Swapping side chains in a minibinder against a BLUF domain

A tryptophan sits on a helix of the BLUF domain-containing protein from Nioella sp., sharing one face with a leucine and a histidine. That face and the neighboring strand and loops formed the site for a 94-residue minibinder.

Target sequence: MTAGSCPVVYQVLYASRTNPALPRTVDLDILHTAWERNNTMALTGFLMRIGERYFQLLEGPPEAVGEVMASIRADDRHSDVQVLSEGEADQRRFSKWLMAYEDASDDDEGRMLQGWPIAEGAAETIVGLMQKHARGRAPSDMLRKPMT

Starting binder: SFLVDSLKDFLKIAKKILKNPKDLSKEEKKAFKKKGKKAVDKMLDELFSFEEYKNYTEEEKKKIKELGKKAFEVYNFPKDGSEEELKDLLKEIN

Here is the predicted structure of the unmutated complex.
Amino acid sequence: MTAGSCPVVYQVLYASRTNPALPRTVDLDILHTAWERNNTMALTGFLMRIGERYFQLLEGPPEAVGEVMASIRADDRHSDVQVLSEGEADQRRFSKWLMAYEDASDDDEGRMLQGWPIAEGAAETIVGLMQKHARGRAPSDMLRKPMT
Amino acid sequence: SFLVDSLKDFLKIAKKILKNPKDLSKEEKKAFKKKGKKAVDKMLDELFSFEEYKNYTEEEKKKIKELGKKAFEVYNFPKDGSEEELKDLLKEIN
């Protein structure tokens, strides 16, 4: 039995408030930064916008997740970062995406998530909505991970 | 092809972000175009680093990047004839 056959995956789900001083086109800057960073650090994830809120699942090596979460908390393109769930997992949820993106403001579930503060126990609903949107898309080659 | 599928996905994401371009100033639209084309280049460089694409020549990579940036503009800021132009661009990449 090789001890290294299943790399450790750490996952963080967080919510935050958009910056009202910035146009929504800032989301492209956020994604561009996330794609460069995530490829370098072996991270994957899903960024979801609902009204004036972001929800993000970020996953990968624990040290990388921790480092990126520190940068996320310092990023002035959003505020009020609230970790909703975190921990080790057996496998990635969005392994084919350096960072997937969806605006779910018009979904019935999305509308229910626009209130602040986020209700306790909302993490499962948020991840489920991310997965619902991910199921409707073919994976892209840019999201494949090096085997090494 | 995986390159075309990846590019299409990025173009769609960018369009979701752009949503109501009439809410943007001329300067904001110009900045969005510049940032989006830069992101296309970076996305394609990441794809070219995968084993399946390491044998592409620099000339092939450069051409695919030029086509991808043009596809970004045509898709997100369409004019008359853009639908056909986009199809031709994606076919040439494929």

All structures were modeled, and every verdict on binding is a prediction drawn from them, not a measurement.

At the start, the binder's first helix laid Phe10 against target Trp35 and Leu28, with Ile13 and Ile17 against target Tyr101. Its second helix ran along the target from Thr25 to Asn39. Each round made two swaps in the parent sequence, meaning the best binder so far.

Round one swapped Leu18 to Asp and Phe50 to Tyr, and predicted affinity fell sharply. Leu18, in the first helix, had only grazed target Arg24, and the loop residue Phe50 had no regular partner, so lost contacts hardly explain why the variant found no reliable placement. Aspartate may have destabilized the helix.

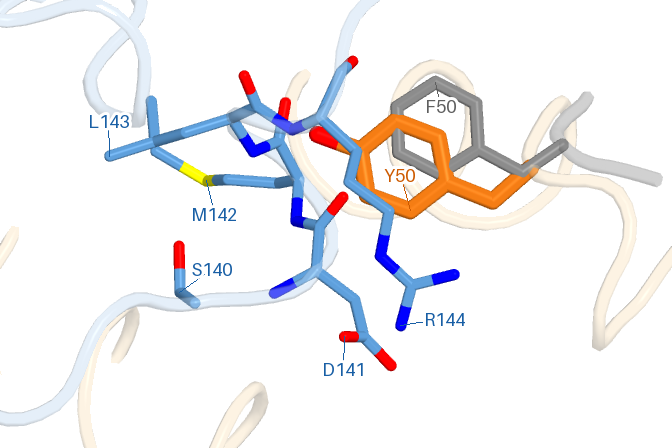
Phe50 to Tyr, overlaid on the parent's pose, with the old side chain gray, the new one orange and target residues Ser140 through Arg144 blue. The close-ups each come from a single predicted structure, whose polar contacts are dashed; only those that persist from model to model count as bonds in the text.

In round two, Ile17 to Tyr with Phe50 to Val probably left the binder holding far less tightly. Ile17 had nestled among target Thr25, Asp27, Leu28, Leu31 and Tyr101, its backbone hydrogen-bonded to Arg24. No convincing complex emerged, perhaps because a phenol ring was too large for that niche.

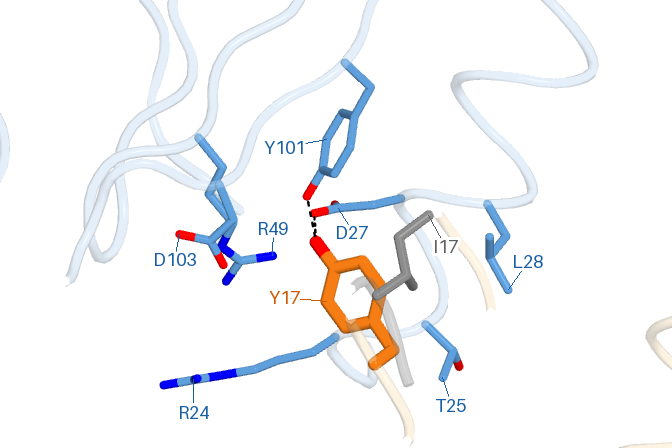
Ile17 to Tyr among target Arg24, Asp27, Leu28 and Tyr101.

When round three introduced Ile13 to Lys and Phe50 to Lys, modeled binding was greatly weakened. Ile13 had offered a nonpolar surface to the ring of target Tyr101, and a long, charged chain may have been a poor substitute. The variant's position was too uncertain to check this.

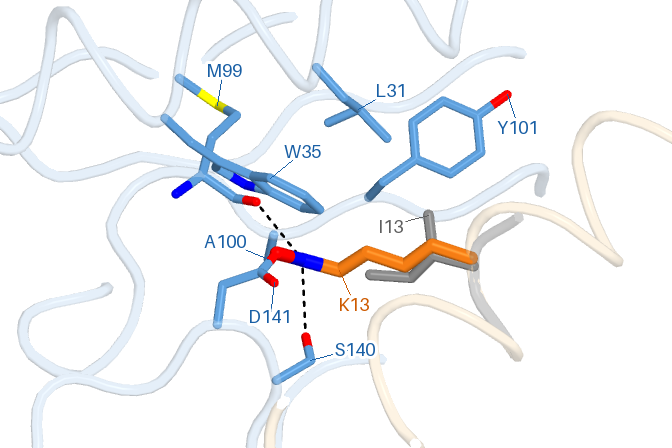
Ile13 to Lys near target Leu31, Trp35 and Tyr101.

Carrying Lys19 to Ser and Leu47 to Phe, the round four binder was severely impaired in predicted binding. It had no dependable pose. Serine may have been too short to keep the loop's contact with target Arg24, or phenylalanine may have crowded the second helix, where Leu47 had no lasting target contact.

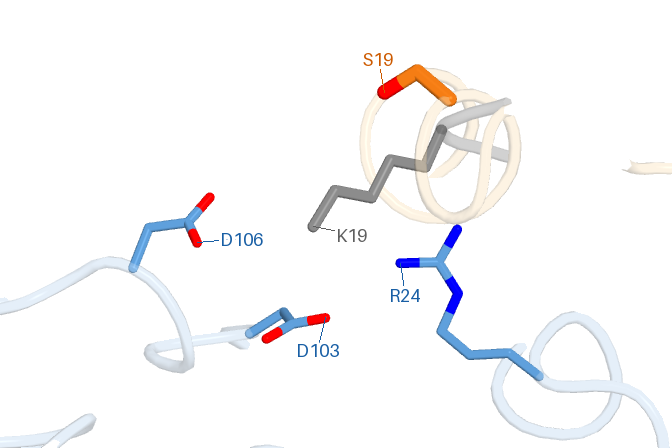
Lys19 to Ser beside target Arg24, Asp103 and Asp106.

Round five tried Ile17 to Phe and Phe50 to Gly, and computed affinity dropped steeply. A second aromatic ring at position 17 had now coincided with an unresolved complex, suggesting trouble with bulk more than with tyrosine's hydroxyl, although glycine could also have loosened the loop.

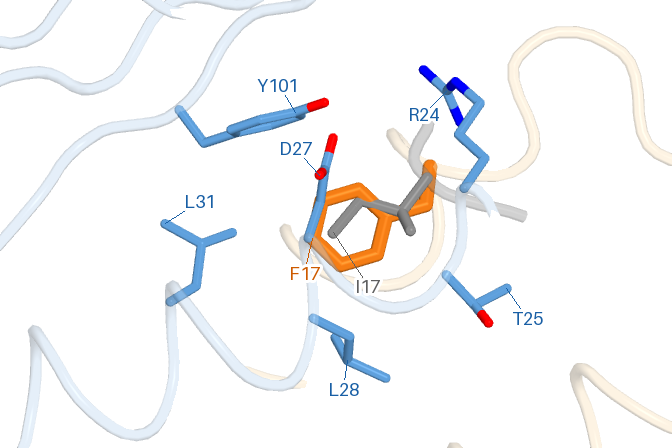
Ile17 to Phe among target Thr25, Leu28, Leu31 and Tyr101.

Phe10 to Pro and Glu28 to Ser, in round six, were predicted to leave a much looser grip. No clear binding mode remained. Glu28, in the second helix, had merely brushed target Pro23, so proline is the likelier culprit: it removed the ring that met target Leu28 and Trp35, and it tends to break helices.

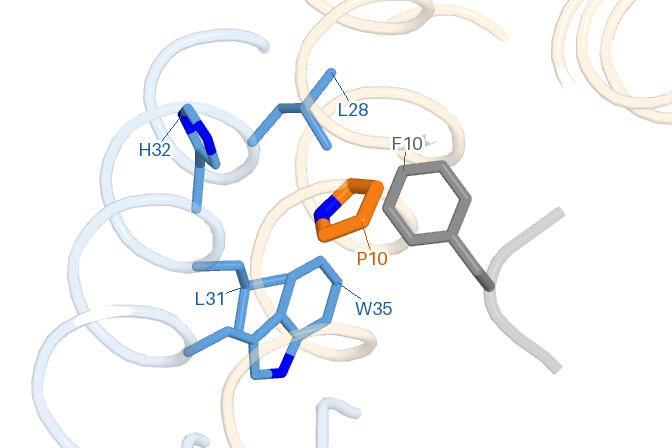
Phe10 to Pro, overlaid on the parent's pose, with target Leu28, His32 and Trp35.

When round seven brought in Lys19 to Trp and Leu47 to Phe, expected binding was far weaker. The model could not settle on a placement. As in round four, the lysine lying against target Arg24 was gone and Phe47 was present, so either change could account for both results.

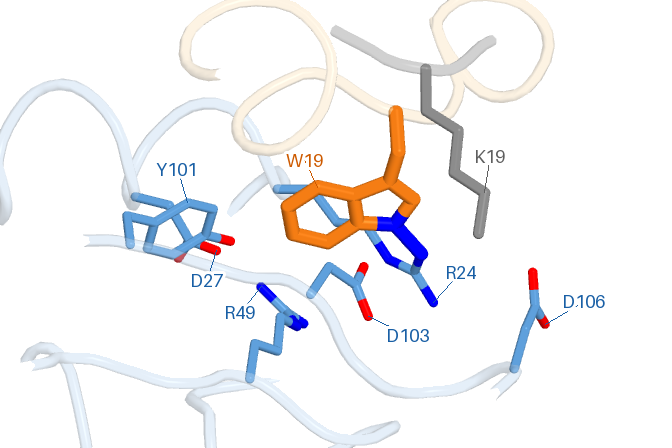
Lys19 to Trp near target Arg24, Tyr101 and Asp103.

With Lys35 to Arg and Lys38 to Tyr in the second helix, the round eight binder fell far behind its parent in predicted binding. Lys35 had formed a salt bridge with target Asp29, while Lys38 had no consistent partner. Arginine keeps the charge, so these contacts do not readily explain the loss of a credible pose.

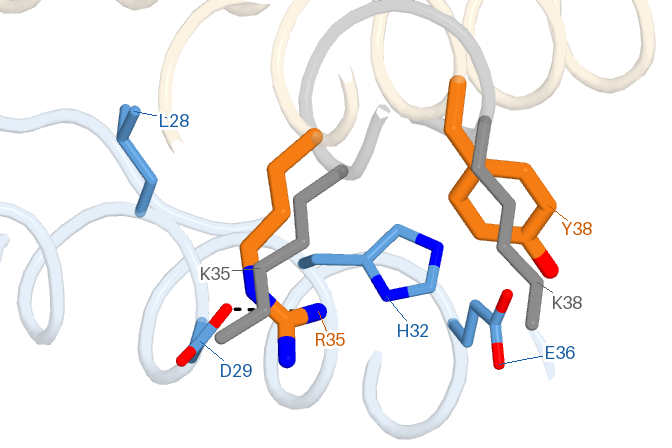
Lys35 to Arg and Lys38 to Tyr with target Asp29, His32 and Glu36.

Round nine paired Leu47 to Ile with Phe50 to Tyr, and predicted affinity stayed about the same. Ile47 still found no steady partner, and Tyr50 rested against target Lys145. Tolerance of this tyrosine pointed to Asp18 as the likelier problem in round one. The starting design remained the parent sequence.

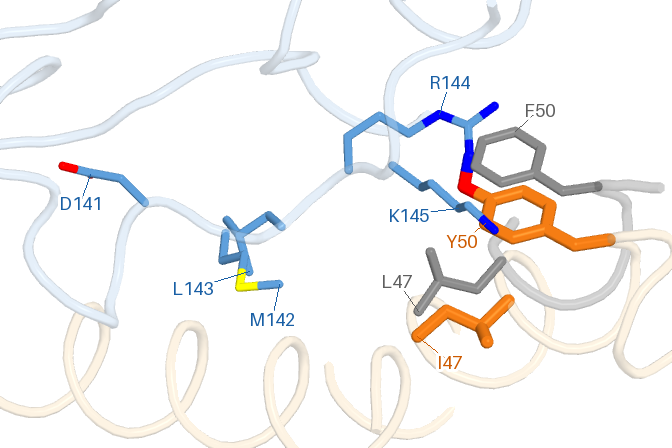
Leu47 to Ile and Phe50 to Tyr beside target Asp141 through Lys145.

In round ten, Asp9 to Ser and Ala31 to Asp gave much tighter predicted binding. Neither position had engaged the target consistently. Now Ser9, in the first helix, hydrogen-bonded to the backbone of target Asp141, and Asp31, in the second, to target Thr25. Binder Lys35 also settled against target Thr25 and Leu28. Either new bond could have helped anchor the helices, and both swaps entered the parent sequence.

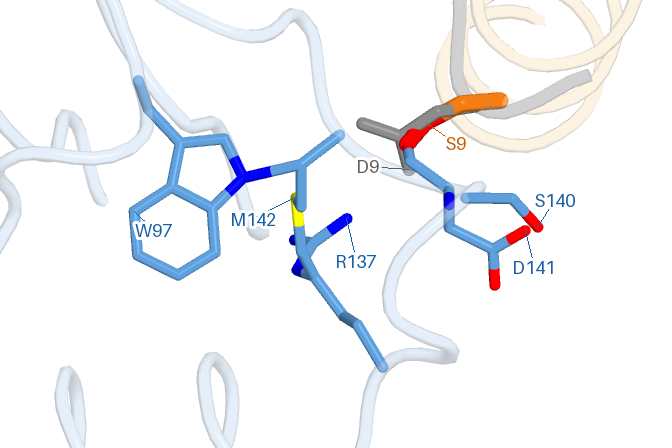
Asp9 to Ser near target Arg137, Ser140 and Asp141.

When round eleven put Ser9 to Ile and Ile17 to Arg into this new parent, modeled binding weakened drastically. No trustworthy arrangement was found. Isoleucine lacks the hydroxyl to bond with target Asp141, and arginine presumably fitted badly between target Leu28 and Tyr101, like the other large replacements for Ile17.

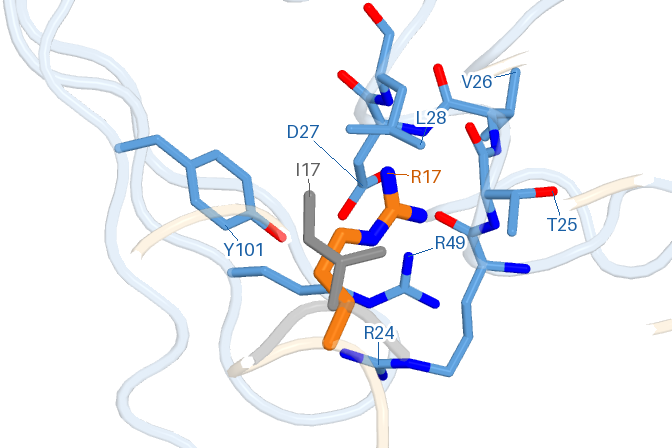
Ile17 to Arg, overlaid on the parent's pose, with target Arg24, Leu28 and Tyr101.

Carrying Phe10 to His and Ile13 to Gln, the round twelve binder was heavily impaired in computed binding. His10 kept target Trp35 but lost Leu28, while Gln13 traded nonpolar contact with target Tyr101 for a hydrogen bond to its backbone. Binder Lys16 also came near the like charge of target Arg137. The new bond apparently could not repay the lost hydrophobic contact.

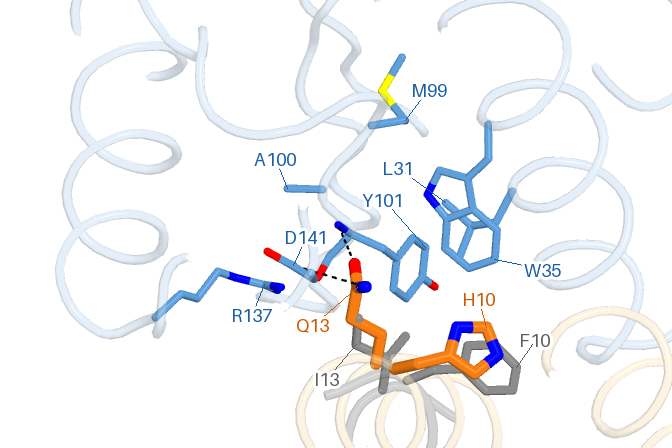
Phe10 to His and Ile13 to Gln with target Leu31, Trp35 and Tyr101.

Round thirteen swapped Glu46 to Ile and Phe50 to Asn, and predicted affinity rose. Glu46, in the second helix, had hydrogen-bonded to target Asn39 but sat close to the similarly charged Glu36. Isoleucine gave up that bond, stayed against target Trp35 and reached Leu98 and Leu143, while binder Lys42 gained a salt bridge to target Glu36. Asn50 only skimmed the target, losing the contact Phe50 had by then made with target Pro146. Less repulsion and more nonpolar burial plausibly explain the gain, though neither swap was tested alone. Both were kept.

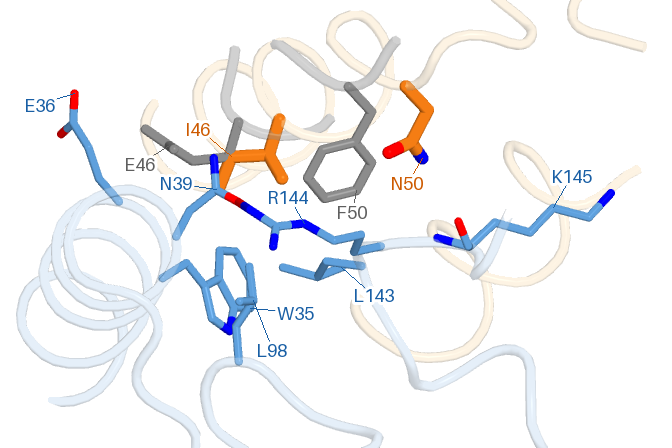
Glu46 to Ile and Phe50 to Asn with target Trp35, Glu36, Leu98 and Leu143.

In round fourteen, Ser9 to Asp with Ile13 to Thr was predicted to tighten binding. The restored Asp9 exchanged serine's bond to target Asp141 for a salt bridge with target Arg137. Thr13 hydrogen-bonded to that same arginine and still lay against target Tyr101. Unlike lysine or glutamine, threonine is compact and branched like isoleucine, which may have let it add polarity without losing the fit. The pair was carried forward.

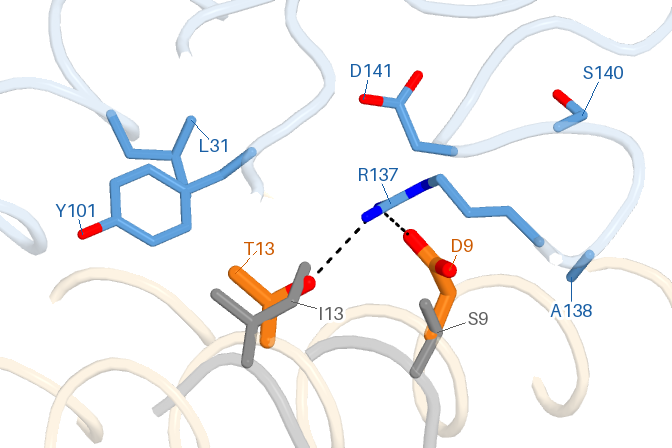
Ser9 to Asp and Ile13 to Thr with target Tyr101, Arg137 and Asp141.

When round fifteen introduced Phe2 to Trp and Lys38 to Glu, modeled binding was weakened, and the parent sequence stood. Phe2, early in the first helix, had touched target Met142, Leu143 and Arg144; tryptophan met Asp141 and Arg144, losing the nonpolar partners. Glu38 stayed against target His32 but brought negative charge near Asp29. Either change could have outweighed the salt bridge that binder Lys35 regained with that aspartate.

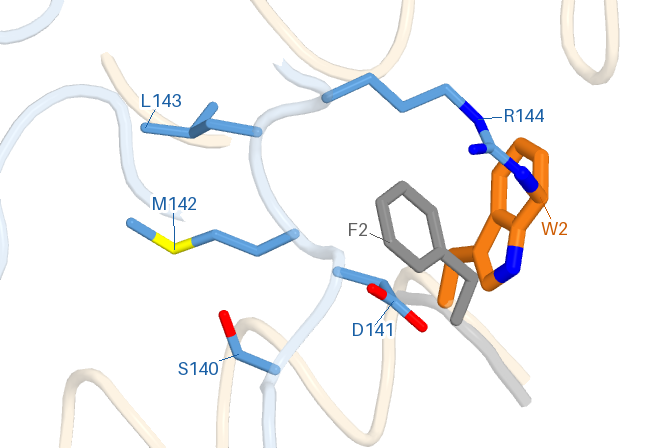
Phe2 to Trp beside target Ser140 through Arg144.

The best design overall came from round fourteen and was predicted to bind far better than the start. Its net changes were Ile13 to Thr, Ala31 to Asp, Glu46 to Ile and Phe50 to Asn.

Final binder: SFLVDSLKDFLKTAKKILKNPKDLSKEEKKDFKKKGKKAVDKMLDILFSNEEYKNYTEEEKKKIKELGKKAFEVYNFPKDGSEEELKDLLKEIN

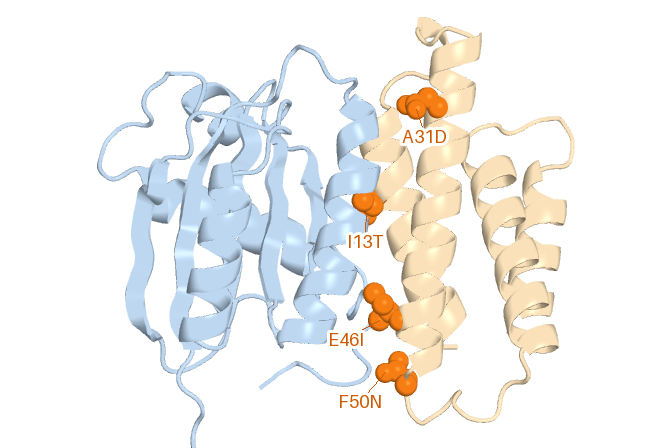
The final complex, with the target pale blue, the binder pale orange and side chains that differ from the start as orange spheres.

For this target, the predictions favor a closely fitted nonpolar center: binder Phe10 against target Leu28 and Trp35, Ile17 against Leu28 and Tyr101, Ile46 against Trp35, Leu98 and Met142, and Phe2 against Met142 and Leu143. Around it they favor matched polar partners, with binder Asp9 and the compact Thr13 meeting target Arg137, Asp31 meeting Thr25, and Lys42 meeting Glu36. Since swaps came in pairs, each preference is an inference. The things to avoid appear to be bulky residues at binder position 17, long polar chains at 13, proline or histidine at 10, and acidic side chains facing target Asp29 or Glu36.